Client: The site on this Croceicoccus naphthovorans globin mixes nonpolar side chains with exposed backbone and charged groups. How does a nanobody cover the former while satisfying the latter?

The target is: MTTVREPTTPYEALGGADTFRRIVDRFYDLMDSEPRFAELRAMHAADLAPMREALASFLGGWAGGPRDWFEANPGRCMFSVHGEFPIDATTAGQWADAMKQAISEADMPSADLAAQLSQRLTAMARAMGAN

The starting nanobody, numbered sequentially, is: DVQLQESGGGLVQAGGSLRLSCAASGSLISFNSVGWWRQAPGKEREFVARIFNNALTYLADSVKGRFTISIDSAENTLALQMNRLKPEDTAVYYCFAEGSRDYWGQGTQVTVSS

Backbone model:
Amino acid sequence: MTTVREPTTPYEALGGADTFRRIVDRFYDLMDSEPRFAELRAMHAADLAPMREALASFLGGWAGGPRDWFEANPGRCMFSVHGEFPIDATTAGQWADAMKQAISEADMPSADLAAQLSQRLTAMARAMGAN
Amino acid sequence: DVQLQESGGGLVQAGGSLRLSCAASGSLISFNSVGWWRQAPGKEREFVARIFNNALTYLADSVKGRFTISIDSAENTLALQMNRLKPEDTAVYYCFAEGSRDYWGQGTQVTVSS
């Protein structure tokens, strides 16, 4: 049967893996190119390709998509897996700002879900930075 | 085994409101997601609303702005607040929980008269 079904997850509704890759690629492009993200950039290795892959997998599963990242990292969040580098209020703010901008530029099919995604991710980042 | 039991269904006039509840024998916040589906006579079961344990909520387009989904952690119940009901909302409403496996309630009838 070839019927178009209404999405039942934010992941599907936002366009699945392709959308999350676009968000993540833009996020890291901003971090790599704009001086206002320099402190955050300095916490990362020269080659961002592994981070792009990991974050895309995390965000997809976080939004209701495939759970591969969470199955590989039980009981952990993205920031705690990378906890060898101290995240503070400054770098958490930079992370939140870059992510908010990347989401706003992704031309998502649902403004409401984009806003929820942005709000929840920026709040999560800022909470980790307050530690 | 998780047991889900819906309540709060009934007959209501168009424009009215109803609040559905789903009581669970296991902790609702331990699931990946919990939500509501509905099935009208002669139709396939369709998605209504879902809340994920990371607090993201997603509602079907047909109910956005009229329905609200929430969890009461103290009472361990899932709620669906339904406002500005339309005859098209008439259906059996099912509570759903997604974890290591899928769990469904028995359903509660909502009938919206014109």

Consultant: Every structure and outcome here is a model's prediction, not a measurement. The binder starts out leaning on CDR2. Its R50 hydrogen-bonds to target T8, Y58 lies along P7 to P10, and L56 meets W62, A63, Q116 and L117. Framework residues W37 and F47 also touch T8. The best design so far is the template for each variant.

Client: Does R50Y strengthen or weaken the complex?

Consultant: It weakens it greatly in the prediction. The binder's arginine hydrogen-bonds to target T8, including its backbone, and tyrosine leaves no credible binding arrangement. A rigid ring probably cannot reproduce those bonds.

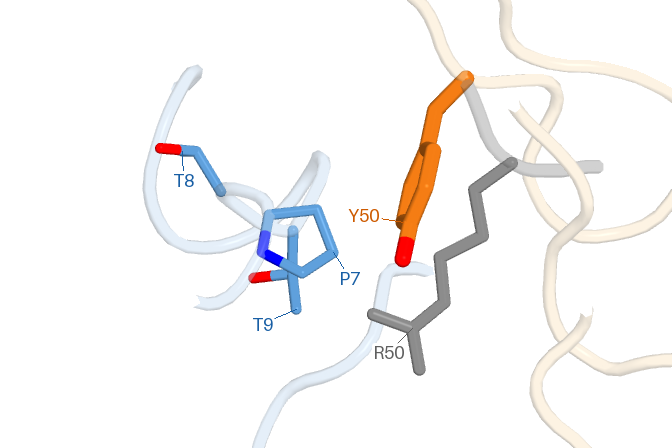
R50Y beside target P7, T8 and T9, with the old side chain gray, the new one orange and target residues blue. Only one of the repeated predictions is pictured each time, with dashes for its possible hydrogen bonds; only those that persist from model to model count as bonds in the text.

Client: Tighter or looser binding after A55E?

Consultant: Tighter, as modelled. This CDR2 alanine only grazes target Q116 and R120, whereas glutamate lies against R120 and forms a salt bridge. The longer side chain seems to use previously idle surface. E55 joins the template.

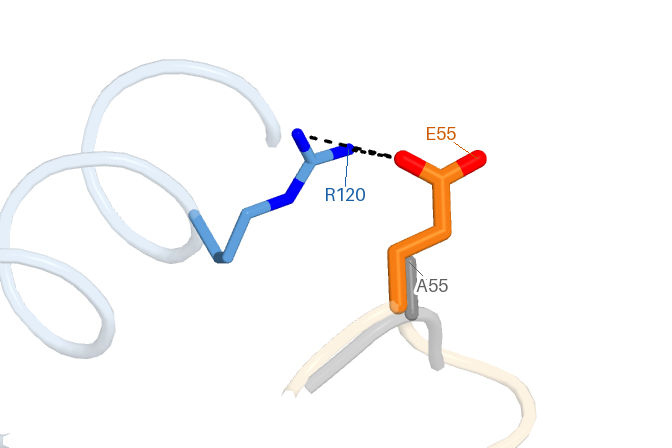
A55E beside target R120.

Client: Is L56V a poorer binder than the template?

Consultant: Yes, much poorer by prediction. Leucine spans target P10, W62, A63, Q116, L117 and R120, while valine keeps only Q116 and L117. It is apparently too short to bridge this largely nonpolar patch.

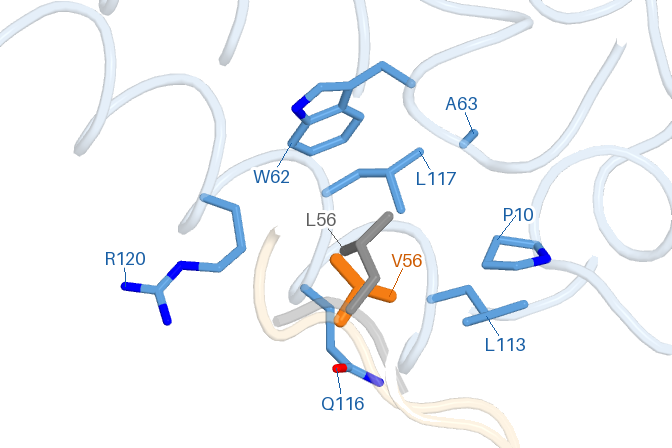
L56V among target P10, W62, A63, Q116 and L117.

Client: Is N54F/L56F a gain, a loss or neutral?

Consultant: A large predicted loss, with no reliable pose. In the template, N54 hydrogen-bonds to the backbone of target W62, which a phenylalanine side chain cannot do. A ring may also crowd leucine's niche, so either replacement could be responsible.

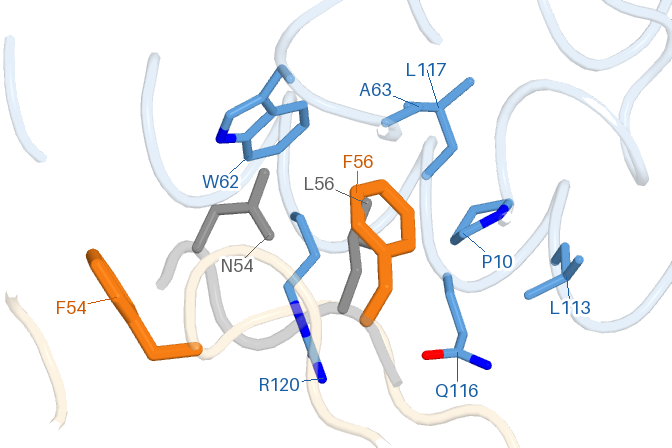
N54F/L56F near target W62, A63 and L117.

Client: Does L56E/T57V strengthen or weaken the complex?

Consultant: It weakens the modelled complex severely, leaving the placement uncertain. T57 bonds to target Q116 through its backbone, which valine retains. A charge in leucine's nonpolar niche is therefore my main suspect, though neither replacement is tested alone.

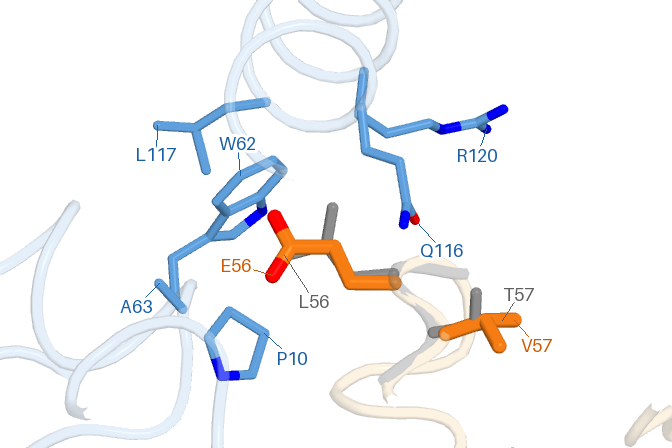
L56E/T57V laid onto the template's pose, near target W62, Q116 and L117.

Client: Tighter or looser after N32H/F52Q?

Consultant: Predicted tighter. In CDR1, histidine keeps asparagine's hydrogen bond to target R67 and adds packing against it. Q52 touches P10, A63 and G64, where phenylalanine touches T9, P10 and G64. Binder N53 and E55 now reach W62 as N54 lets go, and R50 trades one bond to T8 for contact with T9. The credit cannot be divided, and both replacements carry forward.

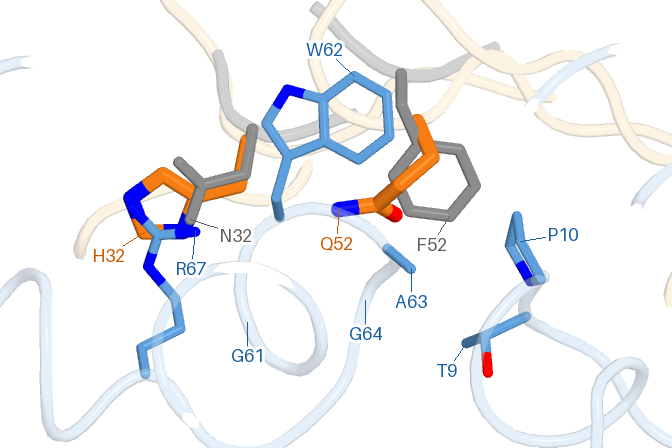
N32H/F52Q with target P10, A63, G64 and R67.

Client: Is Y58H a poorer binder?

Consultant: No, the prediction is about equivalent. Histidine preserves tyrosine's hydrogen bond to the target's P7 backbone and still covers T8, T9, P10 and L113. Packing on P7 and A13 goes, as does a bond from binder T57 to Q116. A smaller ring seems adequate, but the template keeps Y58.

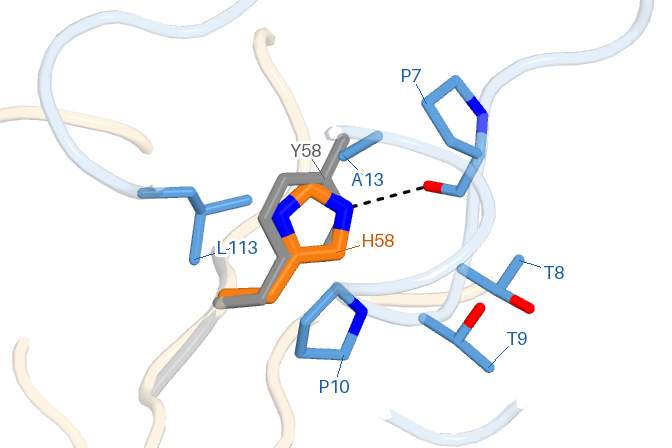
Y58H along target P7 to P10, A13 and L113.

Client: How would you label N53V/Y58G?

Consultant: A heavy loss, with no convincing complex predicted. Glycine removes the side chain covering the target's P7 to P10 stretch, and valine replaces an asparagine resting on W62. Either could undermine the fit.

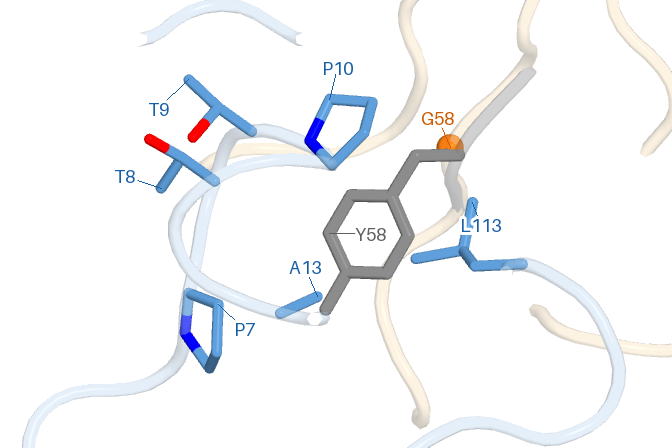
Y58G from this variant, laid onto the template's pose beside target P7 to P10 and L113.

Client: Does Q52S/E55Y strengthen or weaken the complex?

Consultant: It is expected to weaken it sharply, and no dependable pose emerges. Serine may fall short of target P10, A63 and G64, while tyrosine gives up the salt bridge to R120. Their shares are unclear.

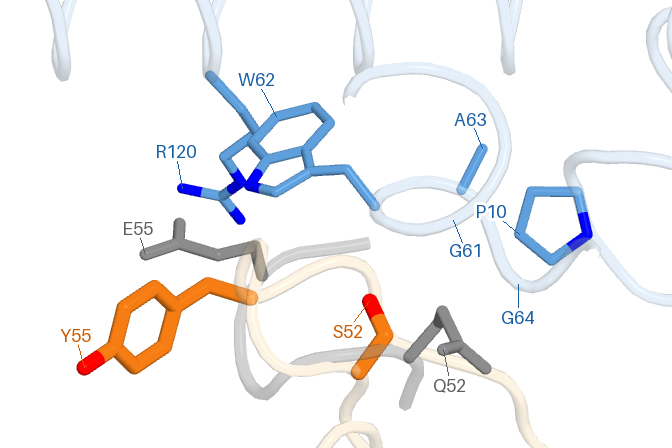
Q52S/E55Y near target P10, A63, G64 and R120.

Client: Tighter or looser with N53G?

Consultant: Much looser in the model. Asparagine rests on target W62, but glycine finds no lasting contact. The binder shifts, and Y58 loses its bond to the P7 backbone. Asparagine may help hold CDR2 in shape, which flexible glycine would do poorly.

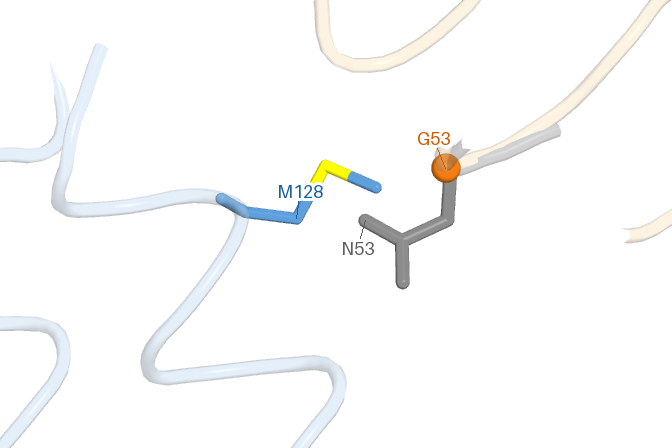
N53G near target M128, with the old binder laid onto the new pose.

Client: Is R50M/N53K a poorer binder?

Consultant: Yes, far poorer, and the prediction cannot place it with confidence. Methionine cannot supply arginine's hydrogen bond to the target's T8 backbone, and lysine brings length and charge beside W62. Both are plausible causes.

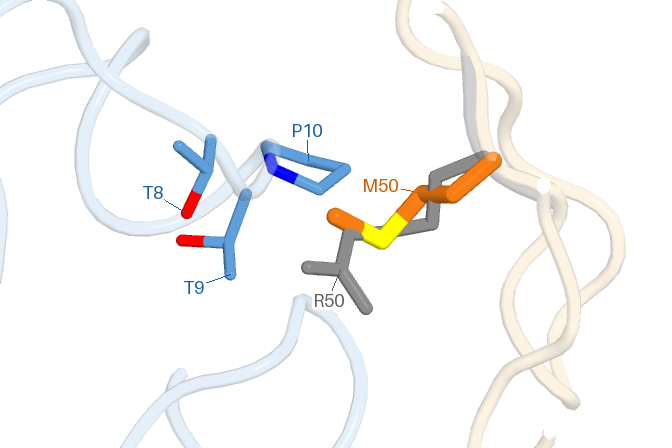
R50M from this variant, laid onto the template's pose beside target T8, T9 and P10.

Client: Gain, loss or neutral for Y58F?

Consultant: Neutral, as computed. Phenylalanine loses the hydrogen bond to the target's P7 backbone but keeps all of tyrosine's packing, suggesting that coverage matters more here than the hydroxyl. The template stays unchanged.

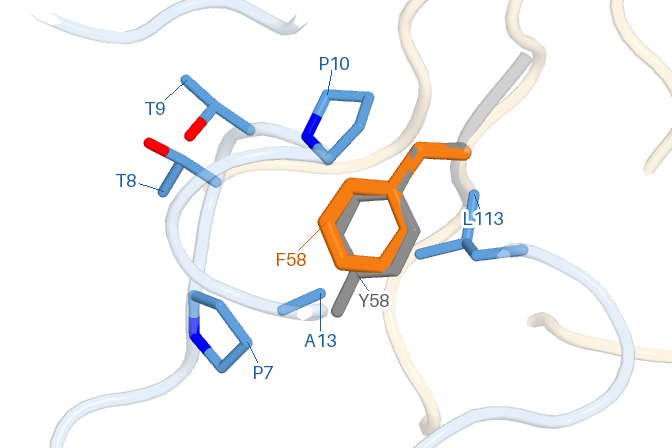
Y58F along target P7 to P10, A13 and L113.

Client: Does R50Y/N53D strengthen or weaken the complex?

Consultant: It weakens it greatly, with no trustworthy pose predicted. The arginine bonded to target T8 goes, and a charge appears beside W62. R50Y alone has a similar effect on the starting design, so this says little about aspartate.

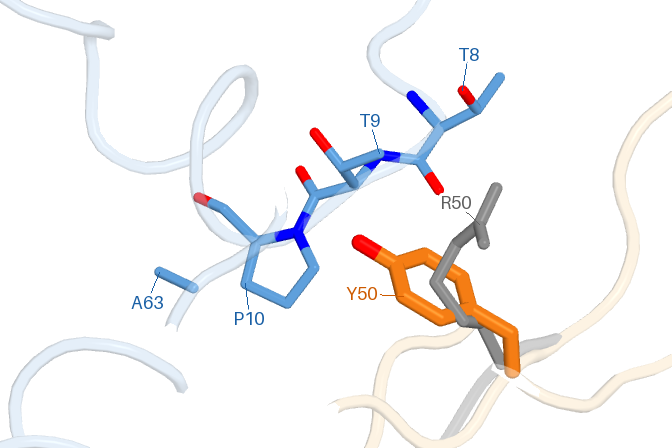
R50Y from this variant, laid onto the template's pose near target T8, T9, P10 and A63.

Client: Tighter or looser after H32E/E55Y?

Consultant: Looser, by prediction. E32 forms a salt bridge with target R67 in place of histidine's hydrogen bond. Y55 touches R120 but loses glutamate's salt bridge and backbone hydrogen bond there, along with the W62 contact. The new charge pair evidently does not rescue the combination. Since a pose survives with Y55, serine looks the likelier culprit in Q52S/E55Y.

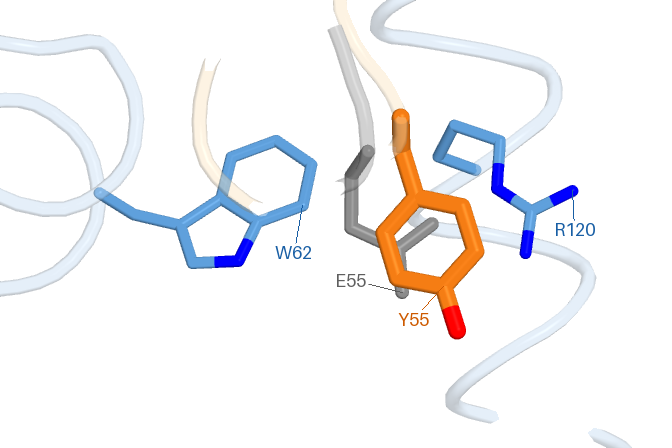
E55Y from this variant, beside target W62 and R120.

Client: Is R50K/E55N a poorer binder?

Consultant: Yes, predicted much poorer, without a settled pose. Lysine keeps the charge but lacks arginine's flat, multi-donor tip, which may matter at the target's T8 backbone. Asparagine also shortens position 55 and forfeits the R120 salt bridge, so lysine cannot be singled out.

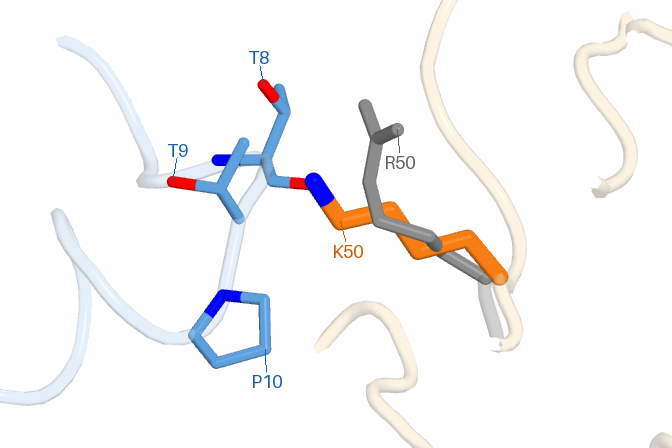
R50K from this variant, laid onto the template's pose beside target T8, T9 and P10.

Client: And the label for E55W/Y58M?

Consultant: A predicted gain. Tryptophan gives up the polar bonds to target R120 but spreads over W62, Q116, L117 and R120. Methionine keeps tyrosine's packing partners without its hydrogen bond. Nearby, binder N53 gains a bond to the W62 backbone, R50 reaches P10, and L56 exchanges W62 for L113. Broader packing plausibly outweighs the lost bonds, though neither replacement is isolated. Both enter the template.

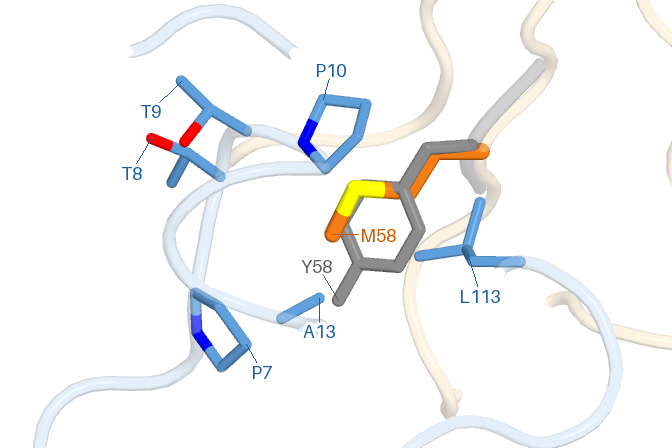
Y58M from this variant, along target P7 to P10, A13 and L113.

Client: Does Q52Y strengthen or weaken the complex?

Consultant: It weakens it drastically in the model, and no clear pose remains. Glutamine fits against target P10, A63 and G64, where tyrosine may be too large. Yet the starting design accommodates phenylalanine, so the hydroxyl or the changed surroundings may matter. The contacts do not settle it.

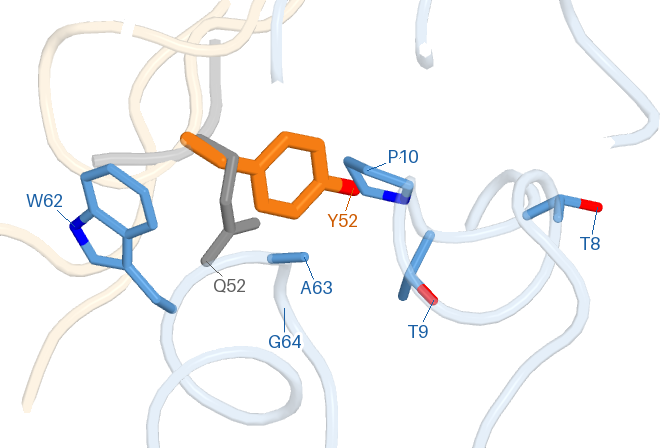
Q52Y near target P10, W62, A63 and G64.

Client: Which design comes out best overall?

Consultant: The one carrying N32H/F52Q/A55W/Y58M, predicted to bind far better than the start, with a confidently modelled interface.

Its sequence is: DVQLQESGGGLVQAGGSLRLSCAASGSLISFHSVGWWRQAPGKEREFVARIQNNWLTMLADSVKGRFTISIDSAENTLALQMNRLKPEDTAVYYCFAEGSRDYWGQGTQVTVSS

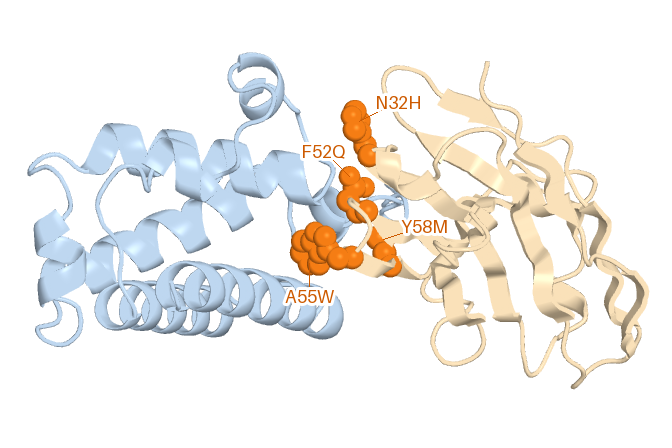
The whole final complex, with the target pale blue, the binder pale orange and side chains that differ from the start as orange spheres.

Client: What does this target want from a binder?

Consultant: The predictions favor a CDR2 that combines backbone hydrogen bonds with broad packing. They favor keeping R50 against target T8, N53 against W62, and L56 between P10, A63 and the helix bearing Q116. Position 58 suits a substantial side chain along P7 to P10, with tyrosine, phenylalanine and histidine comparable and methionine present in the best design.

At binder position 55, reach appears useful, whether from glutamate pairing with R120 or, alongside M58, tryptophan covering the patch around it. H32 and Q52 are favored as a pair, facing R67 and the P10, A63 and G64 surface respectively.

The predictions argue against replacing R50, shortening L56, or putting glycine at 53 or tyrosine at 52. Charge or a ring at 56, serine at 52 and glycine at 58 also look risky, though that evidence comes only from paired replacements.